A tryptophan lay on a strand of the target, an adenylate kinase from Halobacteriales, near a patch of helical leucines and alanines. A 73-residue minibinder was varied against this enzyme, with each candidate made from and compared with the incumbent, the best design so far. All structures and binding outcomes came from prediction, not measurement.

Target sequence: MRVYAISGLSGAGKTTAKKHADRIGYETVSIGATVRRAYEERGRAESIGEFVLRVHEADGRAQFTREAVATLAERRSNRSKPSEGIVVEGVHSPASVQTVREAFGTVRVVWIHAPLTARLGRLEQREPECRPSDVLTRDLRELNSGLAELAAPLGHDYCLLNGGTRDEFEQRLGALFGTGA

Starting binder: MKKVFVLGISDKTGKIIARKVYKVDEKELEDYDKLAKKLVKELIKEKGLDKKELNSVASYINGDLKKNVEKIE

Backbone model:
């Protein structure tokens, strides 16, 4: 069984990778979607960022990864057919990777790389209120919170480039997920 | 002062097929691109890799993220 943990900066292509894997028979979960769902259920009169910080302080930085993994494990127990494997999208630290590893065994860490200009263009369309300076601030916060260790060559098993066309990236995803390499 | 330089090379599927950690003088980092190109060539030769089979190269300096993916032409 193949288990992938997908990482990368905002706008790098993590969602595209998850959707691709889902289409070809992988069971997938998004940590980001798990955070948003948790916020809708358990948020107070606070921003989603404040909610995340509160959960991290109370339960640790891997809590949302544990929730995402638990959701996936529950769905797998209800599945009547084998899947191609598992994709956990949005891991942001070695602790998150370790949580995935503890739940599902050997994990292949995938770092998706895209140039800043490409990421800014994608985020502008997705988050029109988000300025380039906001993206850079987010990048630094994420890198300082553990993401830099996954970005480094010692921190991942695969590096996929997404600085070109969507079709080019989809072909790289097909090679990754289709071969199981 | 010595710094840690980490190099990774990937194949067409994105799999990291070679990694090497180097201790380099801080002076050599002043021309990062020259250092990276030199070390990439050496690692390709050391591992017997075919440049036509490569898709990307990543590097990392002393814990800071500078340039972790670069395409070899």
């Amino acid at each position: 069984m193949r288990v992938y943990a997908i990482s990368g900066l905002s706008g790098a292509g993590k969602t595209t990778a998850k959707k691709h894997a889902d289409r070809i028979g992988y069971e997938t979960v998004s940590i980001g979607a798990t955070v948003r769902r948790a916020y809708e259920e358990r948020g107070r009169a606070e921003s989603i960022g404040e909610f995340v910080l509160r959960v991290h302080e109370a339960d640790g930085r891997a809590q949302f990864t544990r929730e995402a993994v638990a959701t996936l494990a529950e769905r797998r127990s209800n599945r009547s057919k084998p899947s191609e494997g598992i994709v956990v999208e949005g891991v942001h630290s070695p602790a998150s990777v370790q949580t995935v590893r503890e739940a599902f065994g050997t994990v292949r860490v995938v770092w998706i790389h895209a140039p800043l200009t490409a990421r800014l263009g994608r985020l502008e369309q997705r988050e029109p209120e988000c300025r380039p300076s906001d993206v850079l601030t987010r990048d630094l916060r994420e890198l300082n919170s553990g993401l830099a260790e996954l970005a480094a060559p010692l921190g991942h098993d695969y590096c996929l480039l997404n600085g070109g066309t969507r079709d080019e990236f989809e072909q790289r995803l097909g090679a990754l997920f289709g071969t199981g390499a | 002062m010595k710094k840690v330089f980490v190099l990774g090379i990937s194949d067409k599927t994105g799999k990291i097929i070679a990694r090497k950690v180097y201790k380099v003088d801080e002076k050599e980092l002043e021309d990062y691109d020259k250092l990276a190109k030199k070390l990439v060539k050496e690692l390709i030769k050391e591992k017997g890799l075919d440049k036509k089979e490569l898709n990307s190269v990543a590097s990392y300096i002393n814990g800071d993220l500078k340039k972790n993916v670069e395409k070899i032409e």

The first candidate combined G8L and A58I and came out behind in the prediction. Both substitutions enlarged small binder residues, on strands 1 and 3. Neither the starting design nor this candidate could be placed reliably on the target, so contacts could not explain the difference.

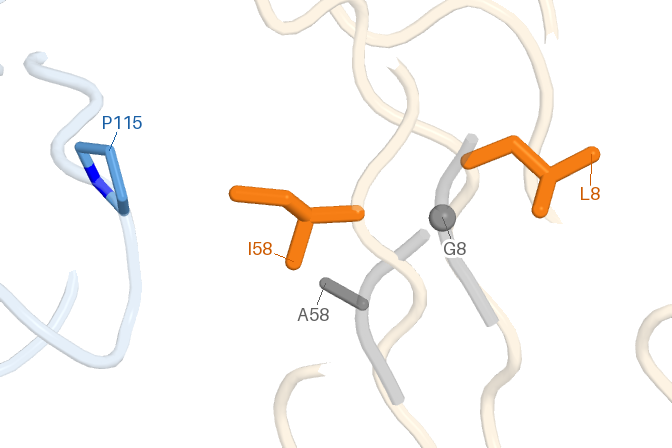
A58I and G8L near target Pro115, with the old binder laid onto the new pose, old side chains gray, new ones orange and target residues blue. Only one of the repeated predictions is pictured each time, with dashes for its possible hydrogen bonds; the text follows the consensus of the predictions, so the two can differ.

N62K with K67I was predicted to boost binding greatly. A defined interface appeared, in which Ile67 on binder strand 4 rested against target Leu143 and Ala151, while the binder's loop residue Lys62 found no consistent partner. Replacing a charge with a hydrocarbon plausibly suited this nonpolar patch, although neither substitution was tested alone. Both were carried forward in the new incumbent.

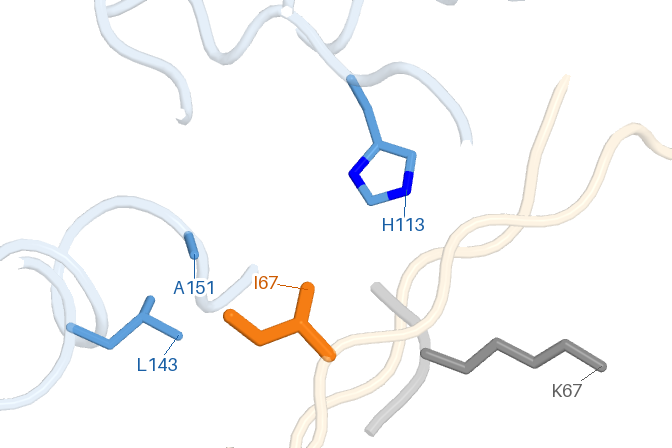
K67I beside target His113, Leu143 and Ala151.

With Y60W and I67L, predicted affinity was much lower. Tyr60 on binder strand 3 had lain against target Ala148 and Ala152, whereas tryptophan met Ala152 and Pro153. Leucine at binder position 67 kept target Ala151 but exchanged Leu143 for Trp111 and Pro153. Both substitutions were chemically conservative, which suggested that shape mattered here as well as hydrophobicity.

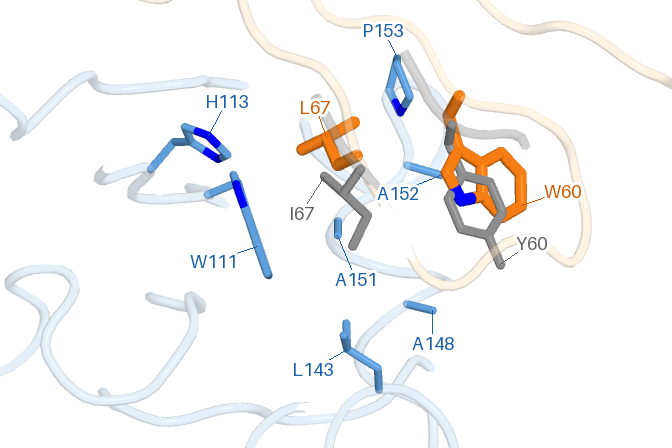
I67L and Y60W among target Trp111, Leu143, Ala148, Ala151, Ala152 and Pro153.

The pairing of L7Y and Y60L was predicted to be very harmful. Binder Leu7 had only grazed target Pro153, while binder Tyr60 had covered two target alanines, and the candidate had no dependable placement. Losing the aromatic ring or crowding strand 1 could have been responsible.

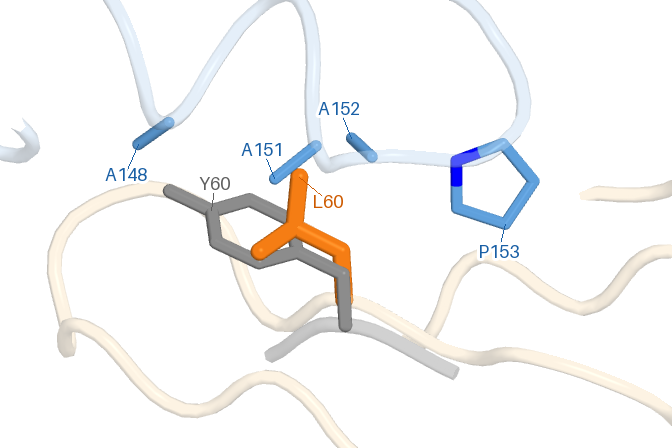
Y60L laid onto the incumbent's pose, with target Ala148, Ala151, Ala152 and Pro153.

G8A plus R19I came out far behind in the prediction. Arg19 on binder strand 2 had hydrogen-bonded to the backbone of target Pro153 and His156 and leaned on Leu154, while binder Gly8 had brushed Pro153. Afterwards the binding mode was uncertain. An isoleucine side chain cannot donate hydrogen bonds, a likely cost, though the added methyl at position 8 may also have contributed.

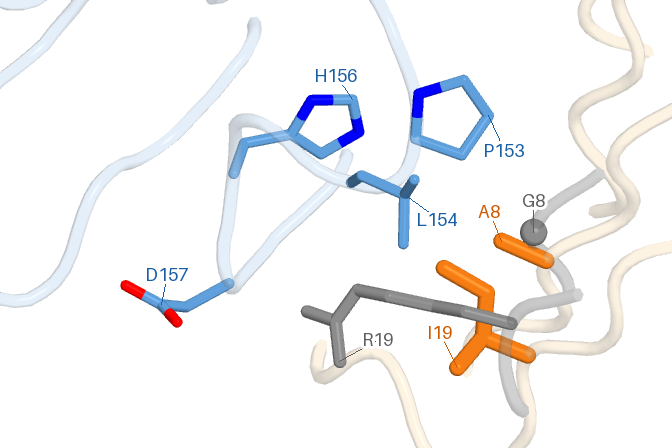
R19I and G8A with target Pro153, Leu154, His156 and Asp157.

A candidate carrying R19E and S56L was predicted to diminish binding sharply. Binder Ser56 had sat against target Leu161, but neither new residue could be located with confidence. Glutamate probably made a poor replacement for arginine, since it offered a negative charge to backbone carbonyls that favor hydrogen-bond donors.

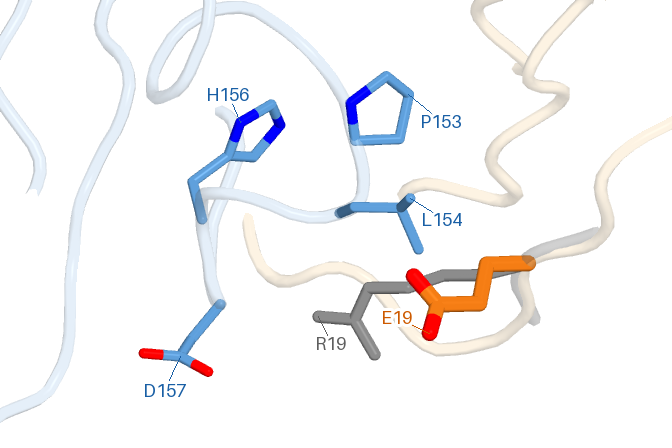
R19E superimposed on the incumbent's pose, near target Pro153, Leu154, His156 and Asp157.

L7M and L65S together were predicted to be harmless, leaving the candidate about level with the incumbent, which was retained. Methionine skimmed target Pro153 as leucine had. In a binder loop, Leu65 had nestled against target Leu143, and serine made only faint contact with Leu140, Leu143 and Asn144. That leucine therefore seemed dispensable, unless the methionine offset its loss.

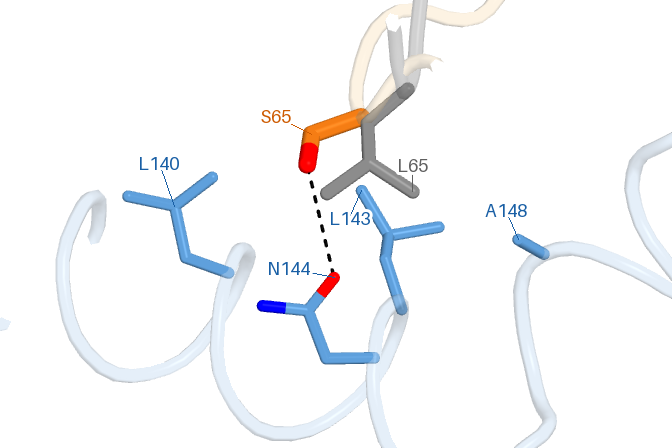
L65S beside target Leu140, Leu143, Asn144 and Ala148.

When R19H was paired with L65W, predicted affinity was far lower. Binder Trp65 kept target Leu143, reached Ala148 and hydrogen-bonded to Asn144. Binder His19, however, retained only the contact with target Leu154, without arginine's backbone hydrogen bonds, and binder Lys71 parted from target Leu161. Histidine was perhaps too short to stand in for arginine, and new contacts elsewhere did not ensure a better design.

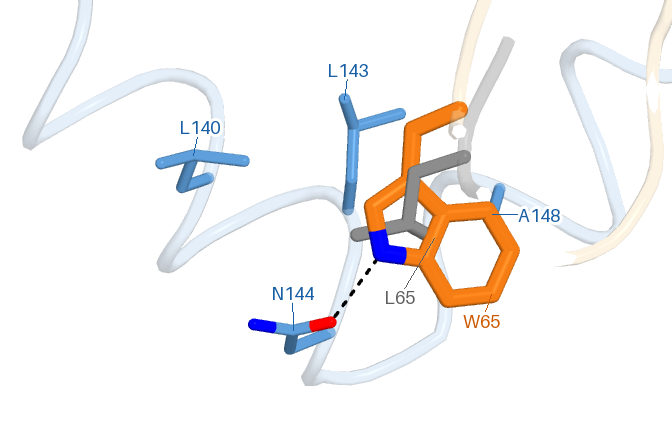
L65W with target Leu140, Leu143, Asn144 and Ala148.

I16P with V69L was predicted to be strongly harmful. The binder's loop residue Ile16 had contacted target His156 and Asp157, sharing a main-chain hydrogen bond with the latter, and binder Val69 had fitted against target His113, Cys159 and Leu161. No convincing arrangement remained. Proline lacks an amide hydrogen and restricts the backbone, so it may have disrupted the loop, while leucine may have overfilled valine's space.

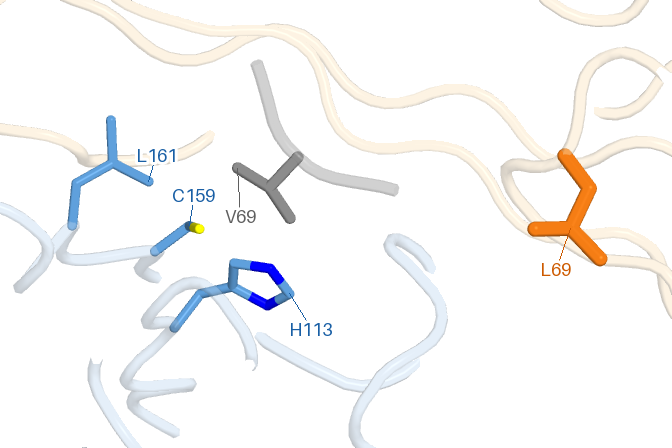
V69L laid onto the incumbent's pose, facing target His113, Cys159 and Leu161.

The combination of R19A and L65R fell well behind in the prediction, and its position on the target was unresolved. Alanine removed the group that had bonded to the target backbone, and arginine put a charge where leucine had met target Leu143. Every replacement of binder Arg19 had now accompanied a large setback, which pointed to its importance, though each came with a second substitution.

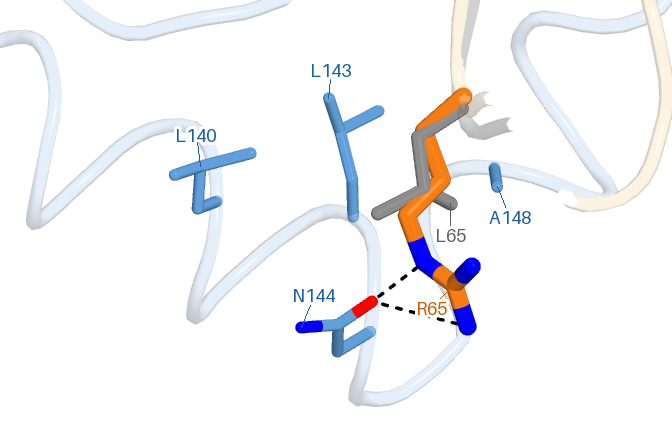
L65R near target Leu140, Leu143, Asn144 and Ala148.

With L7I and N55D, predicted affinity was much higher. Binder position 7 still touched target Pro153 only lightly. Asn55 on binder strand 3 had scarcely reached target Leu161, but aspartate formed a salt bridge with target Arg172. Elsewhere, binder Ile16 gained target Tyr158 and binder Lys71 left target Leu161. The charge pair was the likeliest explanation, though it was not isolated. Both substitutions passed into the new incumbent.

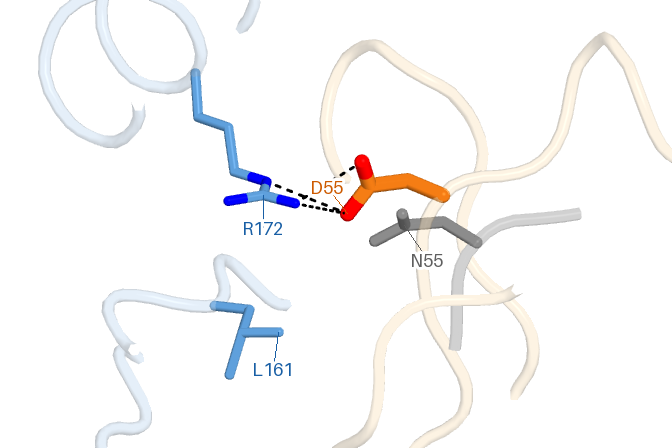
N55D with target Leu161 and Arg172.

S10D and A58Q were predicted to diminish binding severely. Binder Ser10 had lain just within reach of target Cys159, and binder Ala58 of target Pro153, His156 and Cys159. The candidate could not be docked with any certainty. Light contact need not mean spare room, and these strand positions may have been too confined for larger, strongly polar groups.

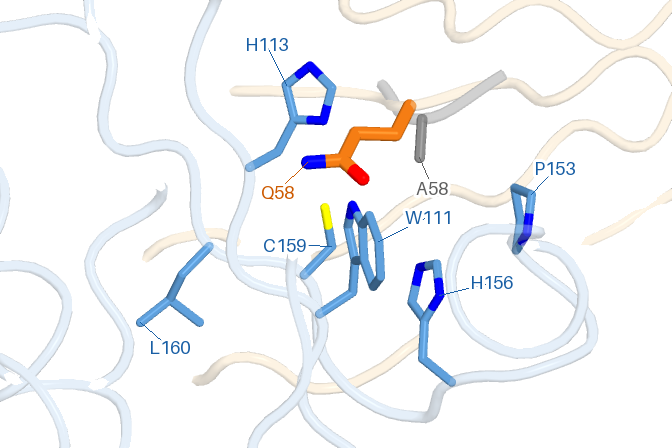
A58Q overlaid on the incumbent's pose, among target Trp111, His113, Pro153, His156, Cys159 and Leu160.

A candidate with I16V and D55N came out behind in the prediction. Binder Val16 preserved the main-chain bond to target Asp157 and the contact with Tyr158, but lost His156. Restoring asparagine removed the salt bridge to target Arg172, while binder Ser56 and Lys71 settled against target Leu161. The result supported a role for the negative charge, although the shorter valine could have shared the blame.

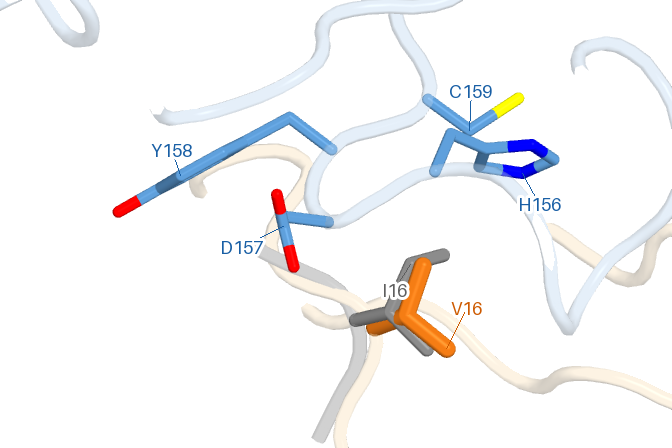
I16V alongside target His156, Asp157, Tyr158 and Cys159.

G14P combined with L65E was predicted to be highly harmful. Binder Gly14 had made a main-chain hydrogen bond with target Cys159, and binder Leu65 had met target Leu143. The binder now adopted another pose, with its Pro14 grazing target Leu116. Its Glu65 lay against target Leu53, hydrogen-bonded to target His56 and formed a salt bridge with target Arg61. Proline may have spoiled the backbone pairing, and glutamate may have been unwelcome beside the original nonpolar patch.

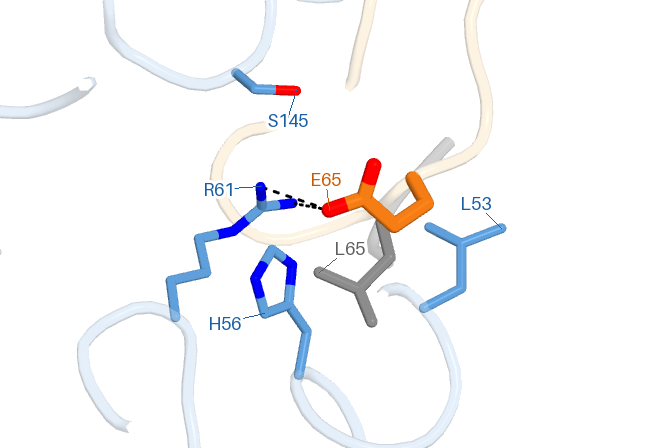
L65E with target Leu53, His56, Arg61 and Ser145, the old binder laid onto the new pose.

For V6L with Y60W, predicted affinity was lower. Leucine on binder strand 1 kept valine's partners, target Pro153 and Leu154. Tryptophan again traded target Ala148 for Pro153, and binder Ile67 lost target Leu143 despite being unchanged. The larger ring may thus have disturbed neighboring packing.

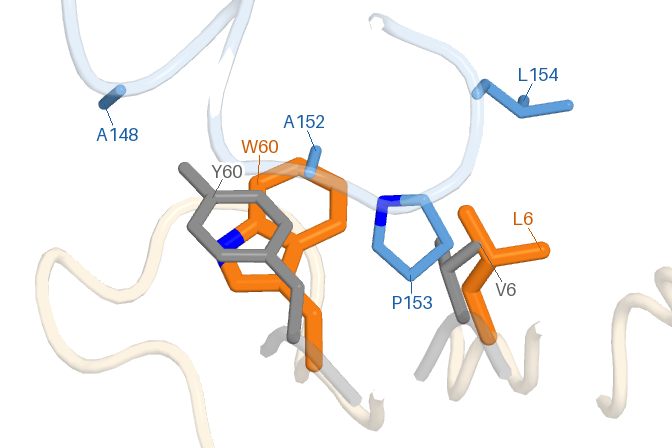
Y60W and V6L near target Ala148, Ala152, Pro153 and Leu154.

G14R with V21G came out far behind in the prediction. Binder Gly14 had paired with the backbone of target Cys159, and binder Val21 had made glancing contact with target Leu154, but the candidate yielded no trustworthy complex. As with proline, the loop may have missed glycine's small size and conformational freedom. A new glycine could also have loosened strand 2.

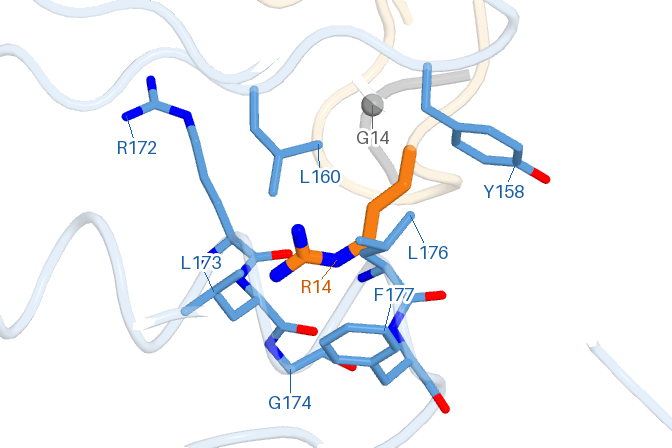
G14R laid onto the incumbent's pose, near target Tyr158, Leu160, Arg172, Leu176 and Phe177.

The best design overall carried L7I, N55D, N62K and K67I. It came out far ahead of the start in the prediction, with a confidently modelled interface.

Final binder: MKKVFVIGISDKTGKIIARKVYKVDEKELEDYDKLAKKLVKELIKEKGLDKKELDSVASYIKGDLKINVEKIE

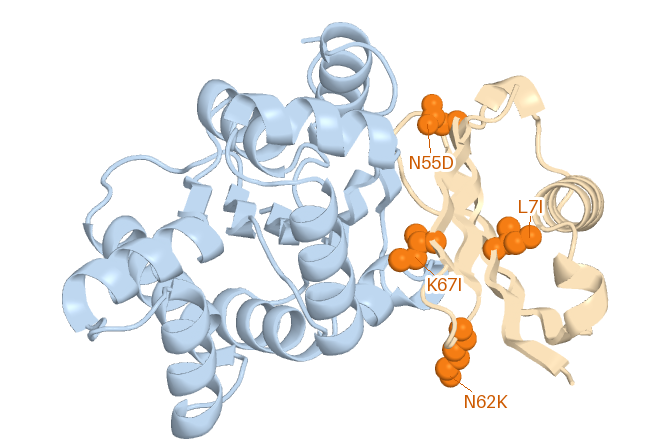
The whole final complex, with the target pale blue, the binder pale orange and side chains that differ from the start as orange spheres.

The predictions favored a binder with closely fitted nonpolar side chains: Ile67 against target Leu143 and Ala151, Tyr60 over target Ala148 and Ala152, Val69 against target His113, Cys159 and Leu161, and Val6 on target Pro153 and Leu154. They also favored hydrogen bonds to the target backbone, supplied by the binder's long Arg19 side chain and by a loop containing Gly14 and Ile16. An acidic residue at binder position 55 complemented target Arg172, although binder Lys71 remained near that same positive charge, an untested possible liability. Binder position 65 appeared to accept either leucine or serine.

Because substitutions came in pairs, the cautions were inferences. The predictions argued against replacing binder Arg19 or Gly14, putting proline in the backbone-pairing loop, exchanging Tyr60 for tryptophan or leucine, enlarging the small strand residues at positions 8, 10 and 58, or leaving a charge at position 67, opposite the target's nonpolar patch.